Minibinder design against a Chloroflexota cupin type-2 domain-containing protein

Target sequence: MTNKLLGNGFQLIRIPDLVEKHDPNGPWIEIIINDGRNRVGLISAPPGTPPDPHIHPANNEWWFVFGGKTQWQIGQYEPLKAGYGDVVVAPAGYSHDIRTTGDKYSLRVVVMHPNSNHNIRGIAPSRYIPVEYDLPNPNLIHTKFESIKKDFDENANDSQVVVKDNRNITTYVQTQNNHKESFEPQMFDHWIVVFEGEYTISDKNGNDMNIIQGDIVVIEANTAYSITTTSKSRSIRLVNTSP

Starting binder sequence: MISFEEYDKLSPKQQKAWDEFYEARNELFDDPDNPELYQKTLKAMLKAYPEKESIEEVDAYAKKWGNLDPDFY

Co-folded model of the target and the binder:
Amino acid sequence: MTNKLLGNGFQLIRIPDLVEKHDPNGPWIEIIINDGRNRVGLISAPPGTPPDPHIHPANNEWWFVFGGKTQWQIGQYEPLKAGYGDVVVAPAGYSHDIRTTGDKYSLRVVVMHPNSNHNIRGIAPSRYIPVEYDLPNPNLIHTKFESIKKDFDENANDSQVVVKDNRNITTYVQTQNNHKESFEPQMFDHWIVVFEGEYTISDKNGNDMNIIQGDIVVIEANTAYSITTTSKSRSIRLVNTSP
Amino acid sequence: MISFEEYDKLSPKQQKAWDEFYEARNELFDDPDNPELYQKTLKAMLKAYPEKESIEEVDAYAKKWGNLDPDFY
């Protein structure tokens, strides 16, 4: 039975349901959000997926990892290993190459500029281009989920911005059981990803929907809502909004 | 496709073949439904992959792994 919120200001993407639709032995991408600010894809990549190092000269690109083990070559940095809940950023002009390093497929979500695919390849094969990257801005090349959780007081509500550019403010948000947050309508779509725990999302009419780990909810422009943390322990979500 | 490390180990002739393949693919990505550009890219891919012996083989490989899909990374 379809929830009353869906199609009425809310969209729900359940990562496990998308994964079930596809062959795990081949690579695949499914575009899950296309909101004018970003083109967002869920990527599954089995071991043996060929490398494709390349550059986006004009636009940042960033990802979060939802499963498996990955290795990333970003610009001049040493290869990094990323796992569940980690965020990786390739600044404009930085080459990047991503590999699955475990014995099973990896899952990641890519957040791309809507038009970057056709104008973004550097000289083939991808050349190393050193690009300065300002620090200590929130846009670390690699943000570890375990470091975020360690920085949060487990018993408090807390947040930390991890990506901030001309299309995105992306924030990890920790909330405690029974914490309720109410949001006025925004002018732009925004979306959330549940990494730990669970929530109930409610509209202005008292209709509600439970969301859990692996759920992505798009809240459409001009939609008021509230969100209540319903897990016994803290919950953690990633929130993407317009700057 | 080819890693930075693998490319650096190639002979200059092999590197040129890979460069030409990437250039053709970049042109295809600007007009991805163009069948002439798709065929041009398969021909360049065949030259770059020494173990591939036919257009049909590189086409099958590209479809399996998404080498010529502008959305896949």
């Amino acid at each position: 039975m379809t929830n009353k919120l869906l199609g009425n200001g809310f969209q729900l993407i359940r990562i496990p349901d998308l994964v079930e639709k596809h062959d795990p032995n081949g690579p695949w991408i499914e575009i899950i959000i296309n909101d004018g600010r970003n083109r967002v894809g869920l990527i599954s990549a089995p071991p043996g997926t060929p490398p494709d190092p390349h550059i986006h000269p004009a636009n940042n690109e960033w990802w979060f990892v939802f499963g498996g083990k990955t290795q990333w070559q970003i610009g001049q940095y040493e290869p990094l290993k990323a796992g569940y809940g980690d965020v990786v950023v390739a600044p404009a002009g930085y080459s990047h190459d991503i590999r699955t390093t475990g014995d099973k497929y990896s899952l990641r979500v890519v957040v791309m500029h809507p038009n970057s695919n056709h104008n973004i390849r550097g000289i083939a094969p991808s050349r190393y281009i050193p690009v300065e990257y300002d620090l200590p801005n929130p846009n670390l090349i690699h943000t570890k989920f375990e470091s975020i959780k360690k920085d949060f007081d487990e018993n408090a509500n807390d947040s930390q911005v991890v990506v901030k550019d001309n299309r995105n403010i992306t924030t990890y948000v920790q909330t405690q059981n029974n914490h309720k947050e109410s949001f006025e309508p925004q002018m732009f779509d925004h979306w959330i990803v549940v990494f730990e725990g669970e929530y109930t999302i409610s509209d202005k009419n008292g209709n509600d929907m439970n969301i859990i780990q692996g759920d992505i909810v798009v809240i459409e422009a001009n939609t008021a809502y509230s969100i209540t943390t319903t897990s016994k322990s803290r919950s953690i979500r990633l929130v993407n909004t317009s700057p | 496709m080819i890693s930075f490390e693998e490319y650096d180990k190639l002979s200059p002739k092999q590197q040129k073949a890979w460069d030409e393949f990437y250039e053709a693919r970049n042109e295809l990505f600007d007009d991805p439904d163009n069948p002439e550009l798709y065929q041009k890219t398969l021909k360049a891919m065949l030259k770059a992959y020494p173990e591939k012996e036919s257009i049909e083989e590189v086409d099958a490989y590209a479809k399996k792994w998404g080498n010529l899909d502008p959305d896949f990374y």

All structures and binding effects described here were predicted computationally, and none was measured in an experiment.

The first candidate carried F4D, in the binder's first helix, where F4 had rested against target P53, S95 and S126. In a word, the predicted effect was neutral. D4 contacted target P53 and R127 and formed a salt bridge with R121, while binder M1 lost a backbone hydrogen bond and Y7 left target P125. The charge pair may have offset these losses. The starting design remained the parent.

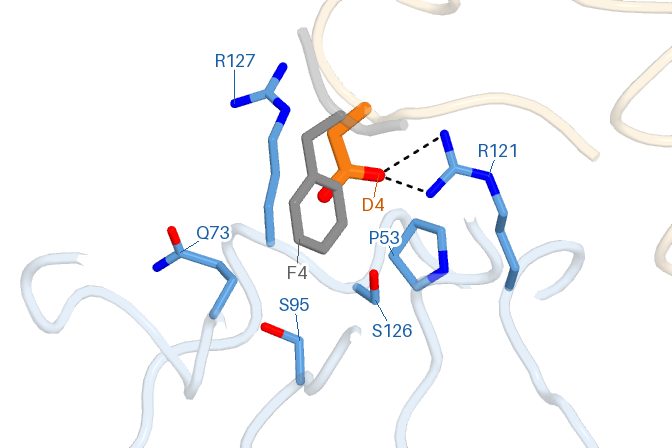
F4D near target P53, R121 and R127, with the old side chain gray, the new one orange and target residues blue. Dashes in these pictures mark polar contacts in a single prediction; the description keeps to bonds found in a majority of the models.

Next came F4Y, S11P, Y22F and Y73F together. Binder S11 had no consistent contact, Y22 in the second helix lay against target A124 and P125, and the terminal Y73 touched target H54 and M112, with a backbone hydrogen bond to R108. We would expect this candidate to bind more strongly than the parent. Y4 added target P125, R127 and a hydrogen bond to the S126 backbone. P11 stayed clear, F22 kept the same partners, and F73 settled against target D52, H54 and H118. The added hydrogen bond plausibly helped, but no edit was isolated. All four were carried forward.

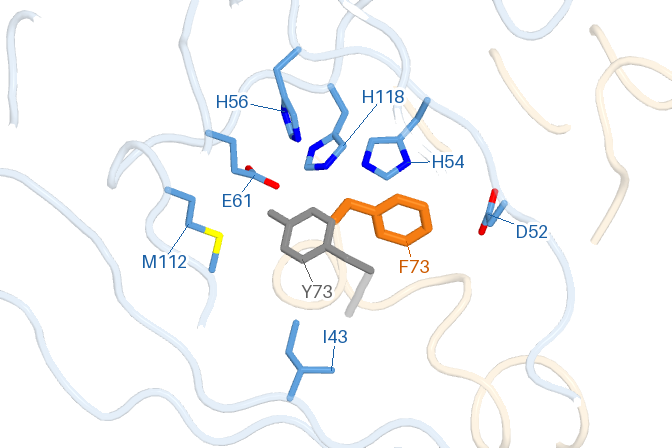
Y73F among target D52, H54, M112 and H118.

The following candidate combined I2V, Y4F, R25E and N26Q. Binder I2, Y4 and N26 had hydrogen-bonded to the target backbone at P51, S126 and I120, respectively, and R25 had formed a salt bridge with target D52. Together, these edits were a predicted setback for binding. No reliable pose emerged. Placing an acid beside D52 and removing the Y4 hydroxyl were both possible causes, and the parent stood.

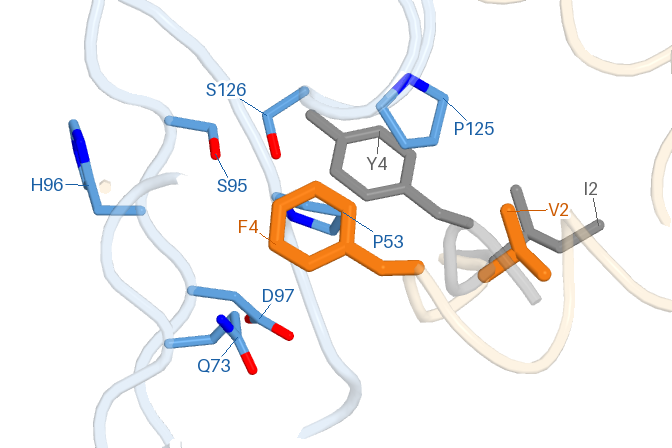
Y4F and I2V near target P53, S95, P125 and S126.

W65F shrank a residue in the binder's fourth helix that had covered target P27, G48, T49 and P50. The one-word forecast was neutral. F65 kept the last three and exchanged P27 for P46, suggesting that a smaller aromatic ring could also cover this proline-rich surface. W65 was retained.

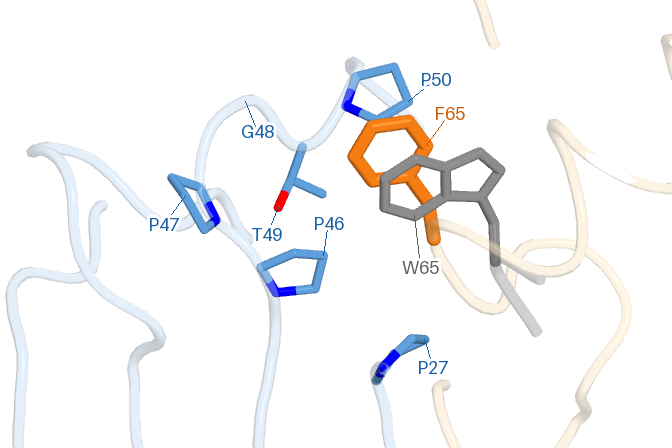
W65F beside target P27, P46 and G48 to P50.

W65R put a charged side chain on those same target loops. Binding was expected to be far weaker than the parent's. The complex could not be placed with confidence, probably because flexible, charged arginine was a poor substitute for a flat ring against prolines. The edit was dropped.

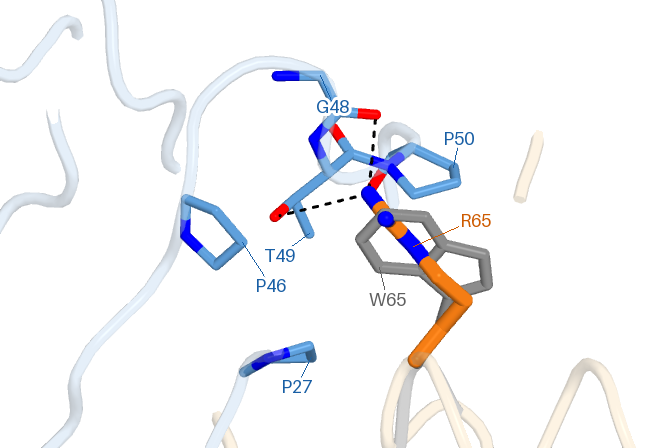
W65R beside target P27, G48, T49 and P50.

Y4L, D8E, F22Y and F73Q were then tried together. Binder Y4 had spanned target P53, S95 and P125 to R127, and D8 had paired with R127. F22 had touched target A124 and P125, and F73 had touched D52, H54 and H118. The set was modelled as a neutral change for binding. L4 kept only P53 and R127, E8 lost the salt bridge, and Y22 moved to I123. Q73 contacted target E61 and M112 and hydrogen-bonded to H56 and, through its backbone, to W63 and R108. These polar gains may have balanced the losses. The parent was unchanged.

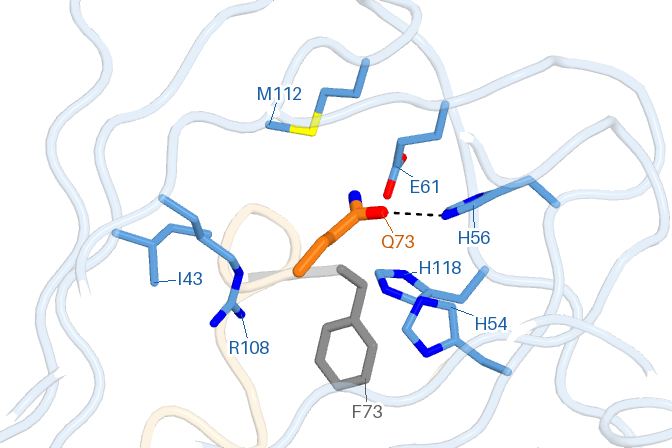
F73Q among target H56, E61, R108 and M112.

D69N removed a charge from the binder's C-terminal loop, where D69 had only grazed target I29. Put in a word, the prediction was better. N69 made the same marginal contact, so the contacts did not explain the gain. This candidate became the parent.

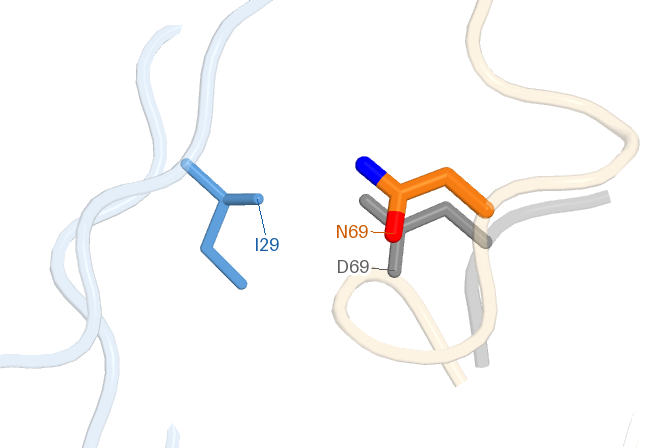
D69N near target I29.

R25D reversed the charge of the second-helix residue that paired with target D52. We would expect much weaker binding than the parent's. The binder shifted, and D25 paired with target R121 instead. Binder I2 lost its backbone hydrogen bond to target P51, and binder D71 lost target I29 and R39. Repulsion from D52 likely displaced the binder, which would also fit the earlier candidate containing R25E. R25 stayed.

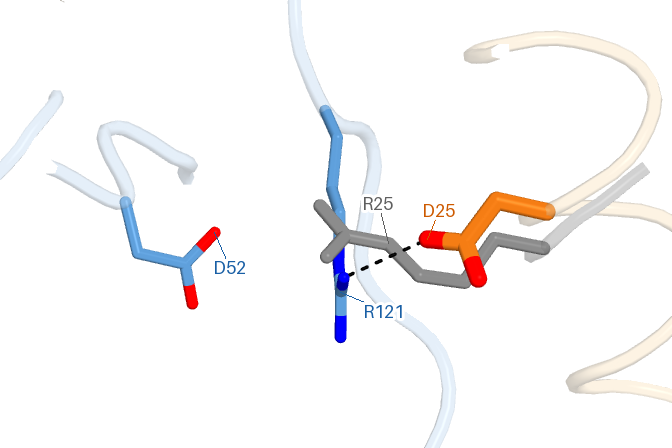
R25D with target D52 and R121.

W65Y returned to the tryptophan lying over target P27 and G48 to P50. In this binder, it was a computed setback. Y65 touched target P46 and G48 to P50, just as F65 had, so the contacts alone did not account for the difference. The hydroxyl may have been poorly accommodated on this largely nonpolar patch. The edit was not kept.

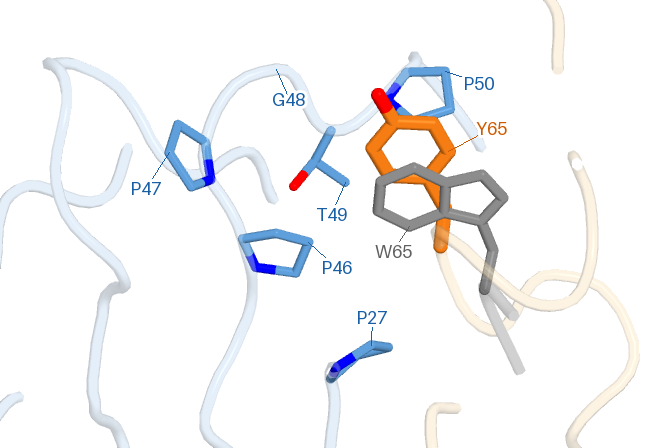
W65Y beside target P27, P46 and G48 to P50.

F72L altered a residue in the binder's tail that had nestled against target P27, W28, I29 and I43. The prediction, in a word, was worse. L72 reached only I29, and binder F73 lost a backbone hydrogen bond to target H56. Leucine was probably too small to span this hydrophobic patch, and F72 stayed.

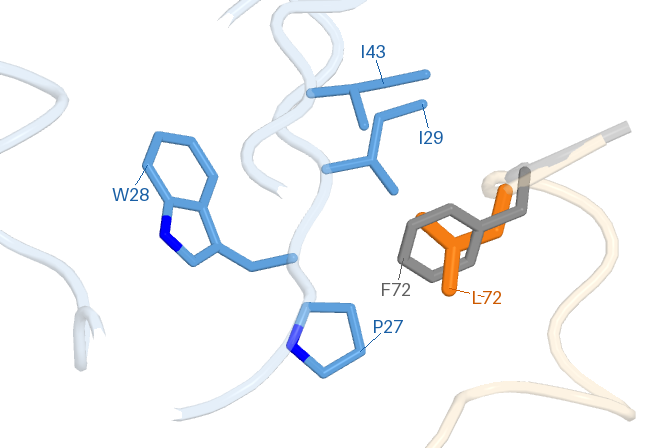
F72L against target P27, W28, I29 and I43.

D8N neutralized the first-helix aspartate that formed a salt bridge with target R127. Binding was expected to be stronger than the parent's. N8 had no lasting contact, and binder Y4 also left R127, while binder D71 lost its salt bridge to target R39. However, the second helix gained contacts, with F22 on target I123 and both N26 and F29 on target I120. Releasing R127 may have let that helix seat more closely. This candidate became the parent.

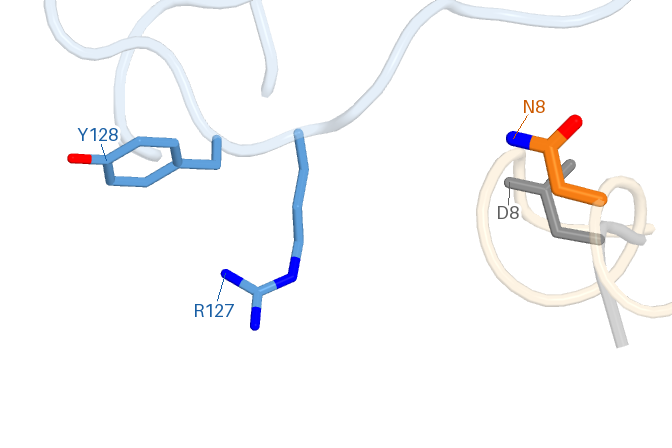
D8N near target R127 and Y128.

Another candidate combined E5K, F29Y, P70A and F73H. Binder E5 had no regular partner, F29 touched target N117 and I120, and P70 touched N117. F73 lay against target D52, H54, N117 and I120, with backbone hydrogen bonds to H56 and S116. The combination was a large predicted setback. The binder moved, K5 stayed unengaged, and Y29 and A70 met target H118. H73 hydrogen-bonded to target H56 and E61, but binder F22 lost target G122 and I123. The new polar contacts apparently did not make up for the lost packing, and the parent stood.

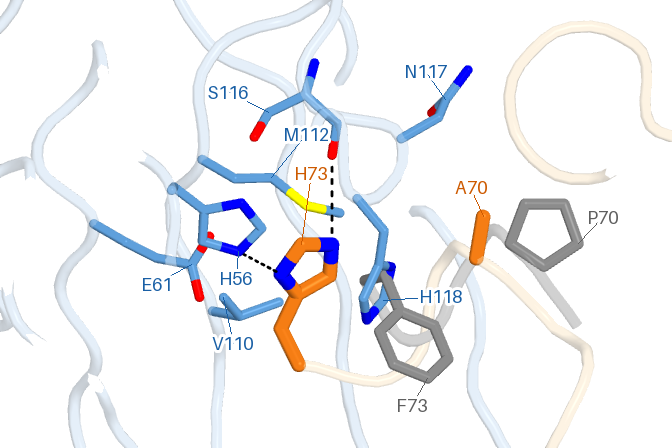
F73H and P70A near target H56, E61, N117 and H118, with the parent laid onto the new pose.

Y7L, D30N, F72M and F73Q followed. Binder Y7 had touched target I123, D30 had skimmed H118, F72 had covered W28, I29 and I43, and F73 had sat by H54 and I120. In short, the forecast was much worse. In a shifted pose, L7 lost contact, N30 remained peripheral and M72 lost I43. Q73 hydrogen-bonded to target H54 and H56, while the second helix lost contacts with I120, G122 and I123. F73Q had appeared in a neutral candidate, so the other edits or the changed parent may have mattered. None was kept.

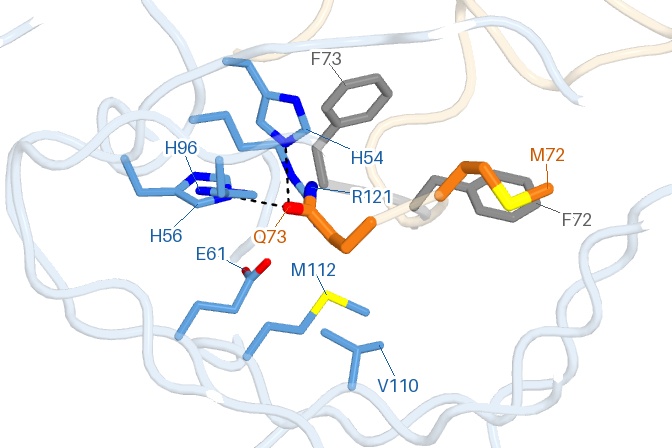
F73Q and F72M near target H54, H56, E61 and M112, with the parent laid onto the new pose.

Y7F, D19E, P70F and D71F came next. Binder Y7 had contacted target I123, which D19 only brushed, and P70 had rested on target N117. D71 had touched target I29 and I31, with a backbone hydrogen bond to R39. We would expect far weaker binding than the parent's. No dependable pose was found. Two new bulky rings may have crowded the tail, though this was not tested separately. The parent remained.

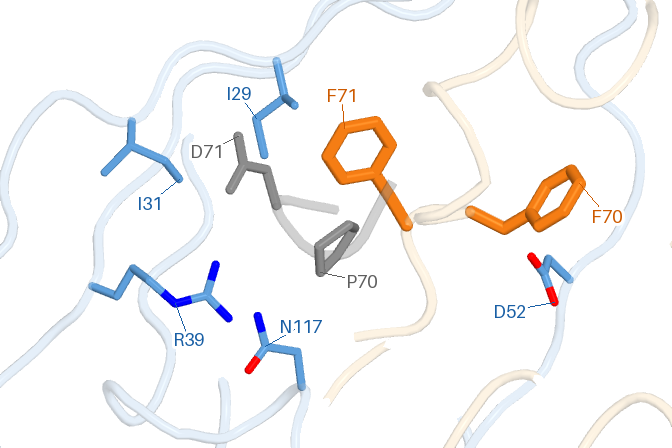
D71F and P70F near target I29, I31, R39 and N117, with the candidate laid onto the parent's pose.

F22H, N26Y, N69Y and F73Y were made together. Binder F22 had lain on target G122 and I123, N26 had hydrogen-bonded to the I120 backbone, N69 had grazed I29, and F73 had sat among D52, H54, N117 and I120. These edits were modelled as a major setback. The binder repositioned, with H22 on target R121, Y26 on H118 and N119, Y69 free and Y73 on D52 and H118. Binder F29 also left target I120, so losing the fit around that residue was a plausible cause. The set was rejected.

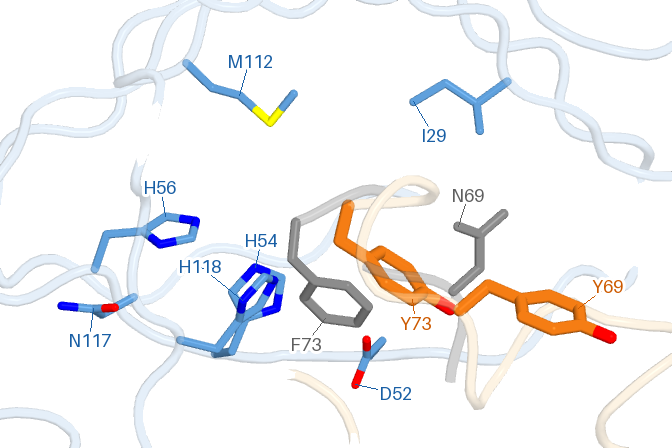
F73Y and N69Y near target I29, D52, H54 and H118.

M1R, D19F, N26S and F72Y formed another candidate. Binder M1 had touched target D52 and shared a backbone hydrogen bond with P51, and D19 had brushed I123. N26 had held target I120, and F72 had covered W28, I29 and I43. Summed up, the prediction was far worse. The pose was too uncertain to interpret, although shortening N26 or adding a hydroxyl to F72 could have disturbed their contacts. The parent was kept.

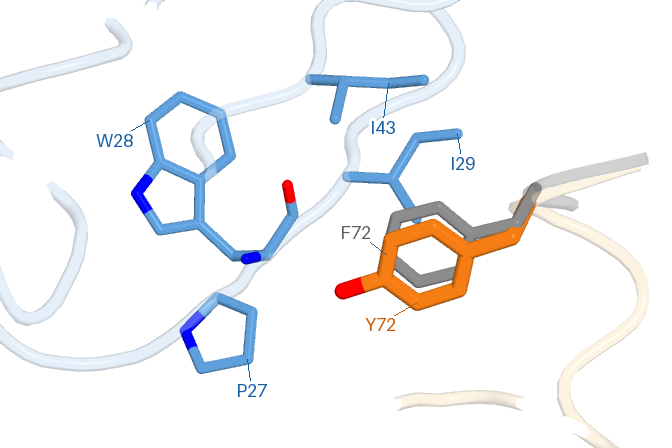
F72Y beside target P27, W28, I29 and I43.

The best design was the D8N candidate, carrying F4Y, D8N, S11P, Y22F, D69N and Y73F. It had a confidently modelled interface and was predicted to bind far better than the start.

Final binder sequence: MISYEEYNKLPPKQQKAWDEFFEARNELFDDPDNPELYQKTLKAMLKAYPEKESIEEVDAYAKKWGNLNPDFF

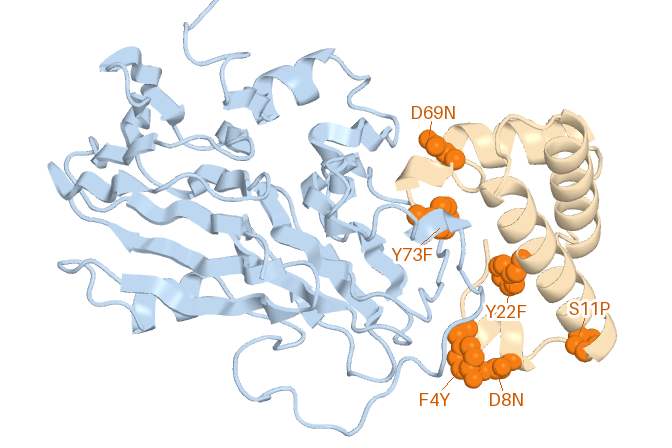
The final complex, with the target pale blue, the binder pale orange and side chains differing from the start as orange spheres.

Overall, the predictions favored aromatic packing around one key charge pair. The clearest preferences, from single edits, were arginine at binder position 25 facing target D52, tryptophan or phenylalanine at 65 over target G48 to P50, and phenylalanine at 72 on target W28, I29 and I43. Asparagine was preferred to aspartate at binder positions 8 and 69. With support only from grouped edits and contacts, the predictions also favored binder Y4, Y7, F22, N26 and F29 along the target's N117 to S126 stretch, and F73 beside target H54 and I120. They argued against an acid at 25, arginine or tyrosine at 65 and leucine at 72, and against accepting new salt bridges or hydrogen bonds at the cost of displacing the binder.